Point mutations in a helical minibinder against a bacterial CoA-binding domain

The binder covers a surface of a bacterial CoA-binding domain-containing protein made up of several loops, short stretches of helix and the ends of strands. It is a 70-residue minibinder that lays two helices across this patch. All structures and effects described here come from computation, and none was measured in an experiment.

Target sequence: MSKTLVVGASTNPGRYSNTAIRRLVDNNIETTAFGIRGGTVSGVQIKDNLVDFQNIDTVTLYLSPKNQKEYYQQVVDLKPKRVIFNPGTENPEFYKILENAGIAVEVSCTLVLLATGQY

Starting binder sequence: DEDDEDETEAEKLERKLREVEENFAKYQKKTWKLVVKKTKDPKKAFKEFVKLVKEIFKHFMEALEDDLEN

A model of the two together, with the target as the first chain:
């Protein structure tokens, strides 16, 4: 069972990071969440420190490229198998960093992957 | 790339819009491939494709609105 970390998590139901957590849980994906404001979505606690996460298979990003910069090394240190760049989060600089660390880059929409059974 | 420091605000916005156009096309192509892999009926596949492309578009609009608000 692969574990997913949603980076940029929000309790605001109008945000796609919120929708992503709800859809991951609905699809029986083991789901964890990182976000600076905390809270809970669909029983998933949003934590505010990336070092608190272990055994992450997939990181799915809901952060702008600008806001990704401070987390480059912390995401690499999680040693996920892949990092998903959702629409609007595309960051070629980060692709290079991840690829140099042996982490797969997937430029895909998490909601589309879930809806099509390809997550 | 090297000339980003000299860009006007209008030029920065135009560049962001072009990037969205390029990236959107990639998600659109990928989405069609994934939908037809799951659904063989062409009419049902197209309806599902349209729903998912709308979600992709809304993700980009959310991201652009966030950039405008700083």
């Amino acid at each position: 069972m692969s574990k997913t970390l949603v980076v940029g998590a929000s309790t605001n139901p109008g945000r796609y990071s919120n929708t992503a957590i709800r859809r991951l849980v609905d699809n029986n994906i083991e789901t964890t969440a990182f976000g600076i404001r905390g809270g809970t979505v669909s029983g998933v606690q949003i934590k505010d420190n990336l070092v608190d996460f272990q055994n992450i298979d997939t990181v799915t990003l809901y952060l702008s490229p600008k806001n990704q910069k401070e987390y480059y090394q912390q995401v690499v240190d999680l040693k996920p198998k892949r990092v998903i760049f959702n629409p609007g989060t595309e960051n070629p600089e980060f692709y290079k960093i991840l690829e140099n660390a042996g982490i797969a880059v997937e430029v895909s929409c998490t909601l589309v992957l879930l809806a099509t059974g390809q997550y | 790339d090297e000339d980003d420091e000299d860009e006007t605000e209008a030029e920065k916005l135009e560049r962001k819009l072009r990037e969205v156009e390029e990236n959107f096309a990639k998600y659109q192509k990928k989405t069609w491939k994934l939908v037809v892999k799951k659904t063989k009926d062409p009419k049902k596949a197209f309806k599902e494709f349209v729903k998912l492309v709308k979600e992709i578009f809304k993700h980009f609009m959310e991201a652009l609105e966030d950039d405008l608000e700083n």

Binder helix 1 runs past target E90, V107 and Q118, while helix 2 faces target R15, Y16 and P87. Each trial makes one mutation in the current lead, initially the starting design, and is compared with that lead.

Trial 1 makes E62->R in helix 2. The glutamate lies against target R15 and Y16, forming a salt bridge with R15 and a hydrogen bond to the Y16 backbone. The modelled interaction gets much weaker. The arginine finds the backbone of target G14, but puts its positive charge beside R15, and binder L52, I56 and K58 each lose contact with part of the target. Exchanging attraction for repulsion is the likely cause.

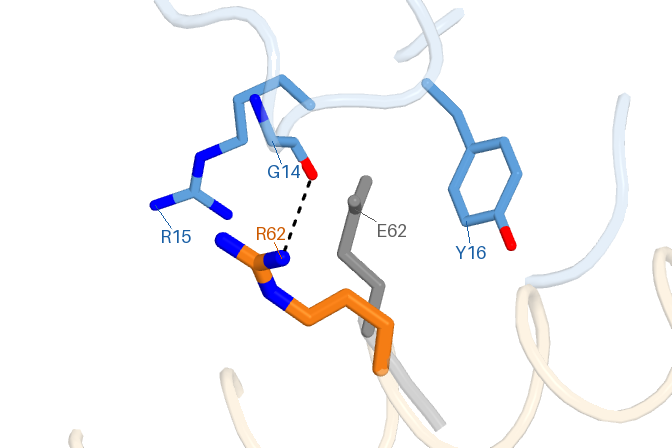
E62->R with target G14, R15 and Y16; in the close-ups, the old side chain is gray, the new one orange and target residues blue. The close-ups each come from a single predicted structure, whose polar contacts are dashed; the description keeps to bonds found in a majority of the models.

Trial 2 tests H59->M, at a helix 2 histidine resting against target Y16, P87 and L111. The variant is predicted to bind better and becomes the current lead. Methionine keeps these neighbours and also reaches target C109, suggesting that a flexible, nonpolar chain suits this largely hydrophobic hollow better than a polar ring. Meanwhile, binder Y27 loses touch with target E90 and trades its hydrogen bond to the N86 backbone for one to the S108 backbone.

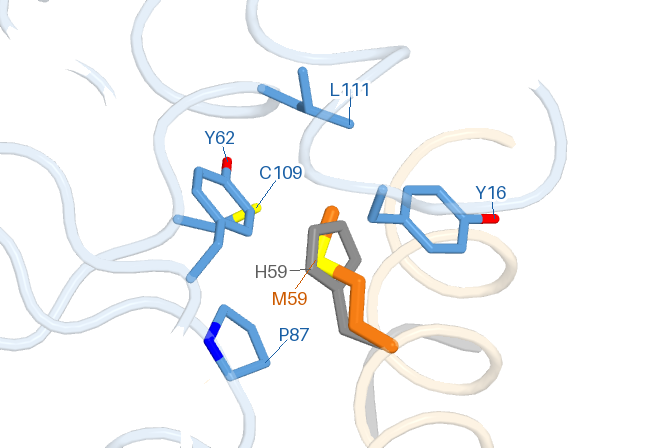
H59->M with target Y16, Y62, P87, C109 and L111.

Trial 3 introduces Y27->R in helix 1. The tyrosine now hydrogen-bonds to the backbone of target F85 and S108 and leans on P87, S108 and C109. This mutation is predicted to strengthen binding and joins M59 in the current lead. Arginine bonds to the backbone of F85, N86 and S108, stays against P87 and forms a salt bridge with E90, although binder I56 loses contact with target C109. The gain probably arises because the guanidinium group can donate hydrogen bonds in several directions while pairing with a nearby acid.

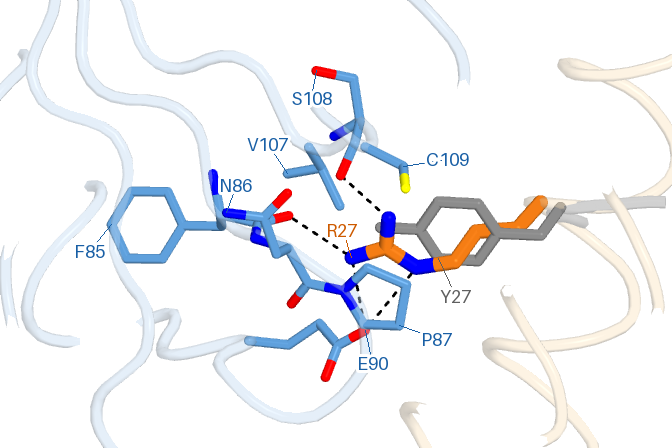
Y27->R with target F85, N86, P87, E90, V107, S108 and C109.

In trial 4, D67->E lengthens a helix 2 residue that has no lasting contact with the target. Predicted binding is about the same, and the lead keeps D67. Glutamate makes no steady contact either, so the extra length presumably has little to act on.

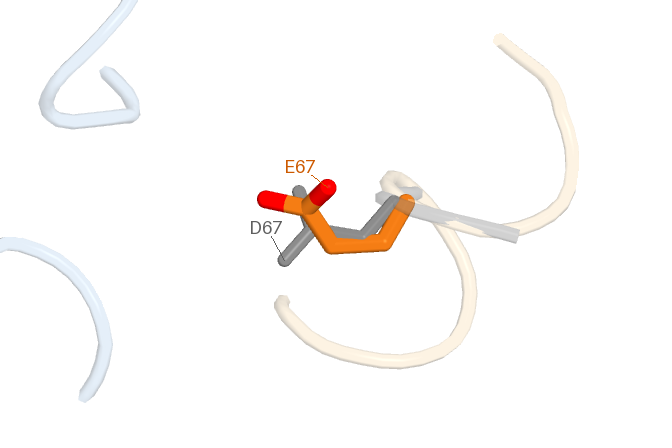
D67->E, with no target residue close enough to be drawn.

Trial 5 makes E69->S near the end of helix 2, where the glutamate also lacks a steady partner. The modelled interaction is essentially unchanged, and the mutation is not retained. Serine likewise stays clear of the target, suggesting that this charge matters little to the interface.

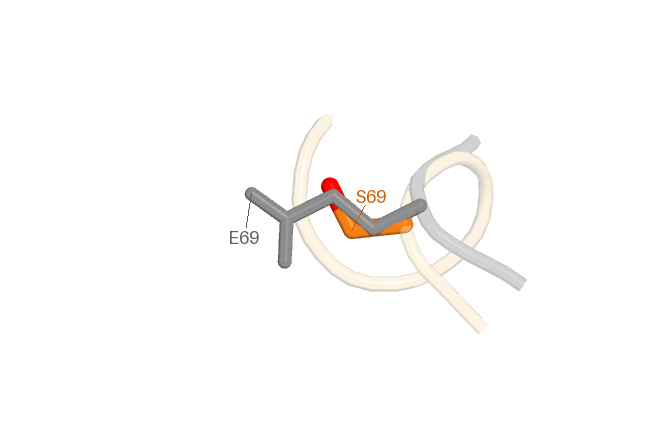
E69->S, with no target residue near enough to be shown.

Trial 6 tests E62->W, replacing the glutamate that engages target R15 and Y16. The variant is expected to be a weaker binder. Tryptophan lies against target G14 and Y16, and binder R27 picks up contact with V107, but the salt bridge and the hydrogen bond to the Y16 backbone are gone. Since tryptophan is neutral, losing these polar interactions appears costly even without charge repulsion.

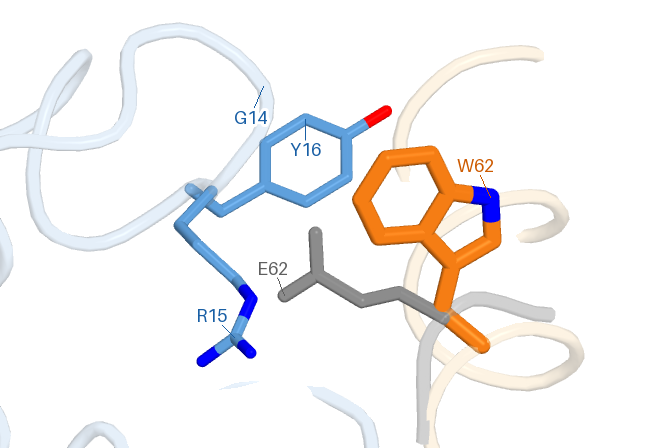
E62->W with target G14, R15 and Y16.

Trial 7 makes K58->R, at a helix 2 lysine lying alongside target Y16. There is little change in predicted binding, and K58 stays. Arginine meets the same tyrosine and adds no partner, as might be expected when one long, positive side chain replaces another.

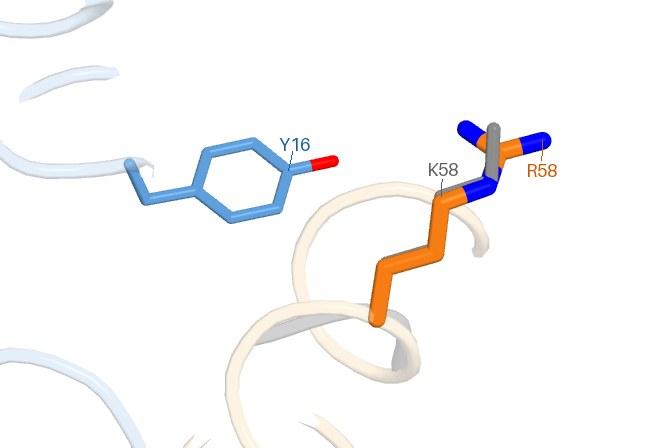
K58->R with target Y16.

In trial 8, T31->L replaces a helix 1 threonine that only grazes target V112. The modelled interaction gets weaker. Leucine makes fuller contact with V112, which would ordinarily suit two nonpolar side chains, so the contacts do not explain the result.

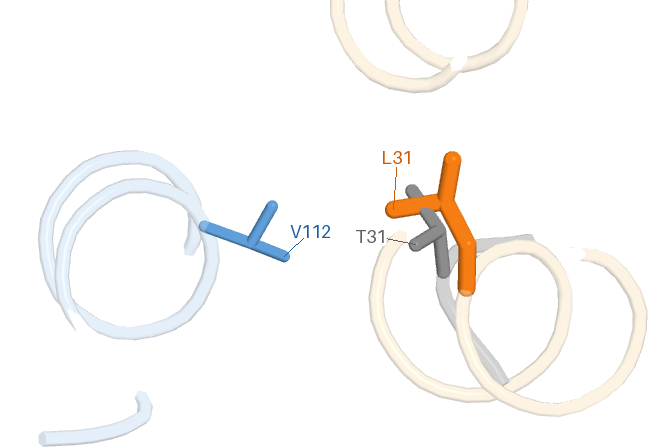
T31->L with target V112.

Trial 9 introduces E55->L in helix 2, where the glutamate just brushes target Y16 and L111. The variant is predicted to bind about as well as the lead and is not adopted. Leucine settles against both residues, but binder L52 loses target A115 and binder M59 loses L111. The gains and losses may simply cancel.

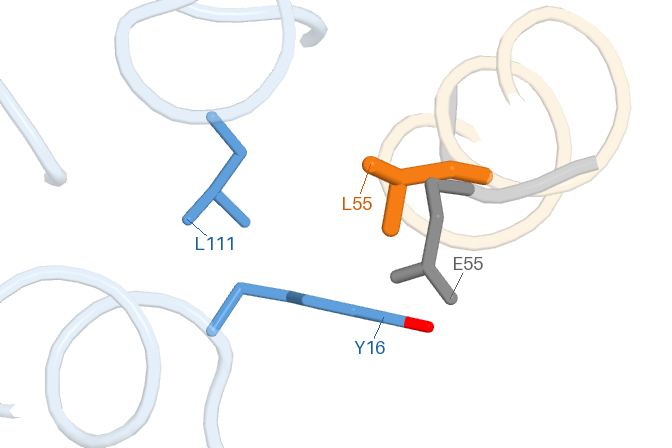
E55->L with target Y16 and L111.

Trial 10 makes M59->K, at the methionine nestled among target Y16, P87, C109 and L111. The mutation is predicted to weaken binding greatly. The complex cannot be modelled reliably, so the contacts of the lysine are unknown. A plausible reason is the cost of burying a charge among mostly nonpolar neighbours, since lysine otherwise resembles methionine in length and flexibility.

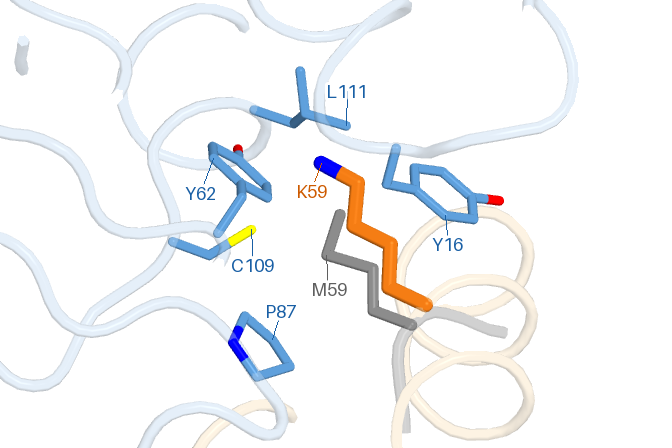
M59->K laid onto the earlier design's pose, with target Y16, Y62, P87, C109 and L111.

Trial 11 tests N23->E, at a helix 1 asparagine touching target E90. Predicted binding stays much the same, and the lead keeps N23. The glutamate still touches E90, now bringing like charges together, while binder R27 gains contact with V107 and drops its hydrogen bond to the N86 backbone. The contacts leave it unclear why this is tolerated.

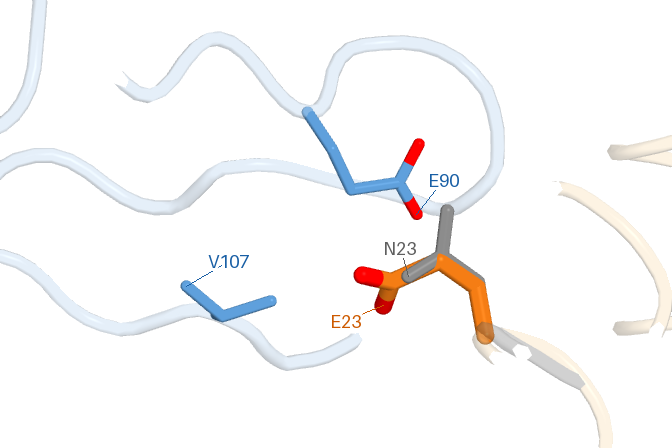
N23->E with target E90 and V107.

Trial 12 makes E62->K, again at the salt-bridge partner of target R15. The variant is predicted to bind worse. Lysine places a positive charge near R15 and preserves none of the glutamate's interactions. Binder K58 also leaves Y16, while R27 gains contact with V107 and S108. As with arginine and tryptophan, the missing salt bridge and hydrogen bond to Y16 probably account for the decline, with repulsion a possible added cost.

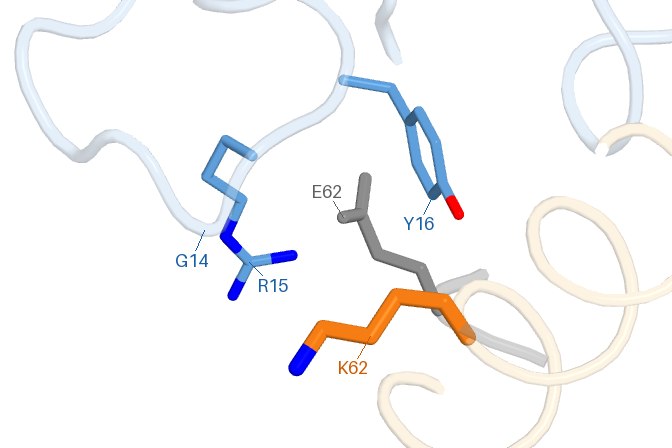
E62->K with target G14, R15 and Y16.

In trial 13, F60->R replaces the helix 2 phenylalanine that covers target P87, G88 and E90. The result is expected to be a much weaker binder. Arginine forms a salt bridge with E90, and binder T31 moves against V112, but the packing over the target loop disappears. Proline and glycine offer a surface well suited to a flat aromatic ring, and an ion pair apparently cannot make up for its loss.

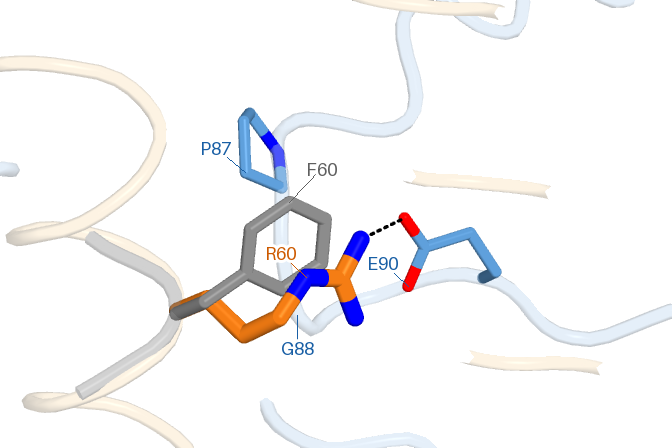
F60->R with target P87, G88 and E90.

Trial 14 introduces K58->Y, at the lysine beside target Y16. The modelled interaction is about as strong as before, so the lead is unchanged. Tyrosine touches Y16 just as lysine and arginine do, suggesting that this contact needs neither a charge nor a ring in particular.

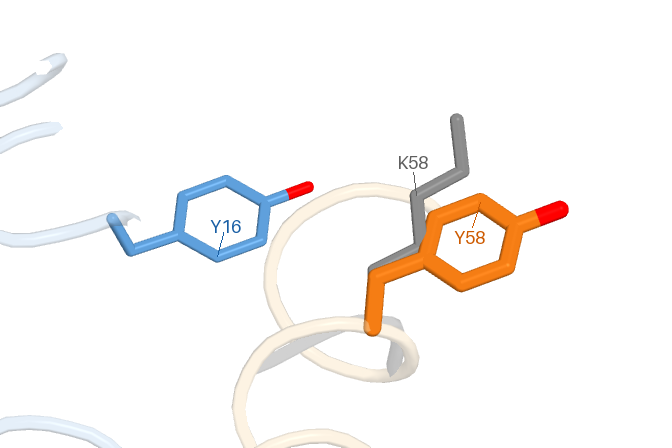
K58->Y with target Y16.

Trial 15 tests E55->Y, at the glutamate in glancing contact with target Y16 and L111. This mutation is predicted to weaken binding. Tyrosine rests on Y16 and hydrogen-bonds to target R23, but binder E62 no longer packs against Y16. Because the smaller leucine is tolerated here, the bulky ring may be disturbing the neighbouring contacts around Y16.

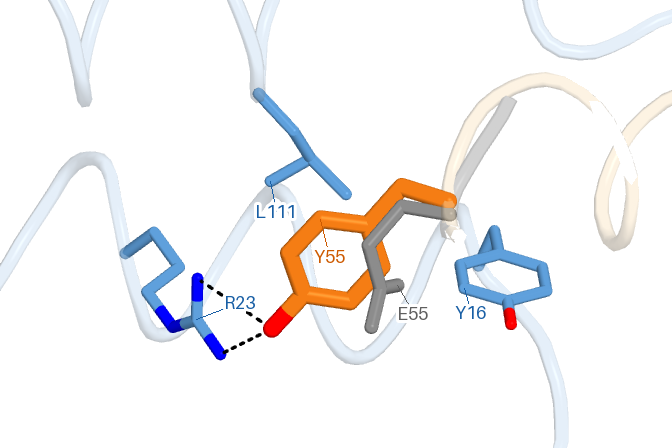
E55->Y with target Y16, R23 and L111.

Trial 16 makes L34->W in helix 1, where the leucine sits against target T116 and Q118. The variant is predicted to bind far worse. Tryptophan keeps both neighbours and extends to V112 and L113, and binder R27 gains contact with S108. These added contacts do not account for the loss, though the large ring may be hard to accommodate against the target helix.

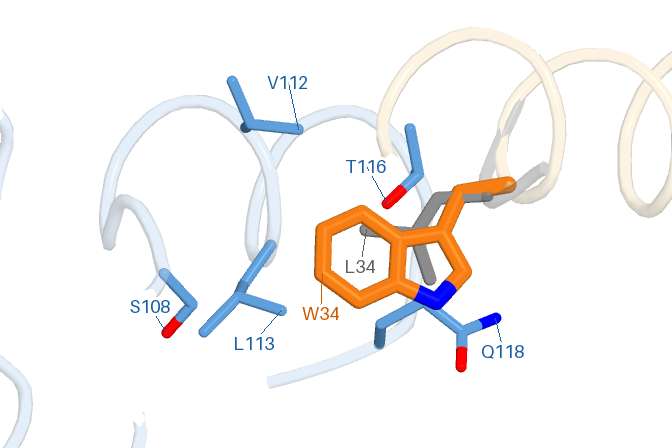
L34->W with target S108, V112, L113, T116 and Q118.

The best design overall carries H59->M and Y27->R. Its interface is modelled with confidence, and it is predicted to bind better than the starting design.

Final binder sequence: DEDDEDETEAEKLERKLREVEENFAKRQKKTWKLVVKKTKDPKKAFKEFVKLVKEIFKMFMEALEDDLEN

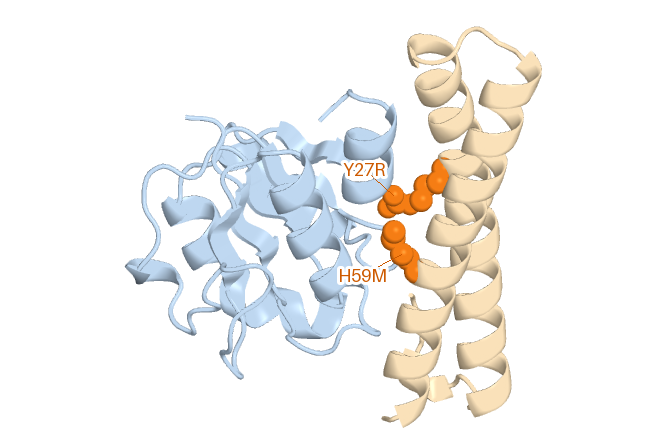
The final complex, with the target pale blue, the binder pale orange and the side chains that differ from the start as orange spheres.

Against this target, the predictions favor an interface carried by binder positions 27, 59, 60 and 62. They favor arginine at 27, bonding to the target backbone and pairing with E90; uncharged, flexible methionine at 59, among target Y16, P87, C109 and L111; aromatic phenylalanine at 60, over P87 and G88; and glutamate at 62, engaging R15 and the Y16 backbone. Binder K30, K37, K38, L52, I56, A63 and D66 also meet the target but are untested, while positions 23, 58, 67 and 69 tolerate the mutations tried. The predictions argue against a positive charge at 59, 60 or 62, and against giving up the acid at 62 for a ring. They also favor modest size at 31, 34 and 55, where leucine, tryptophan and tyrosine, respectively, add contacts yet weaken the modelled interaction.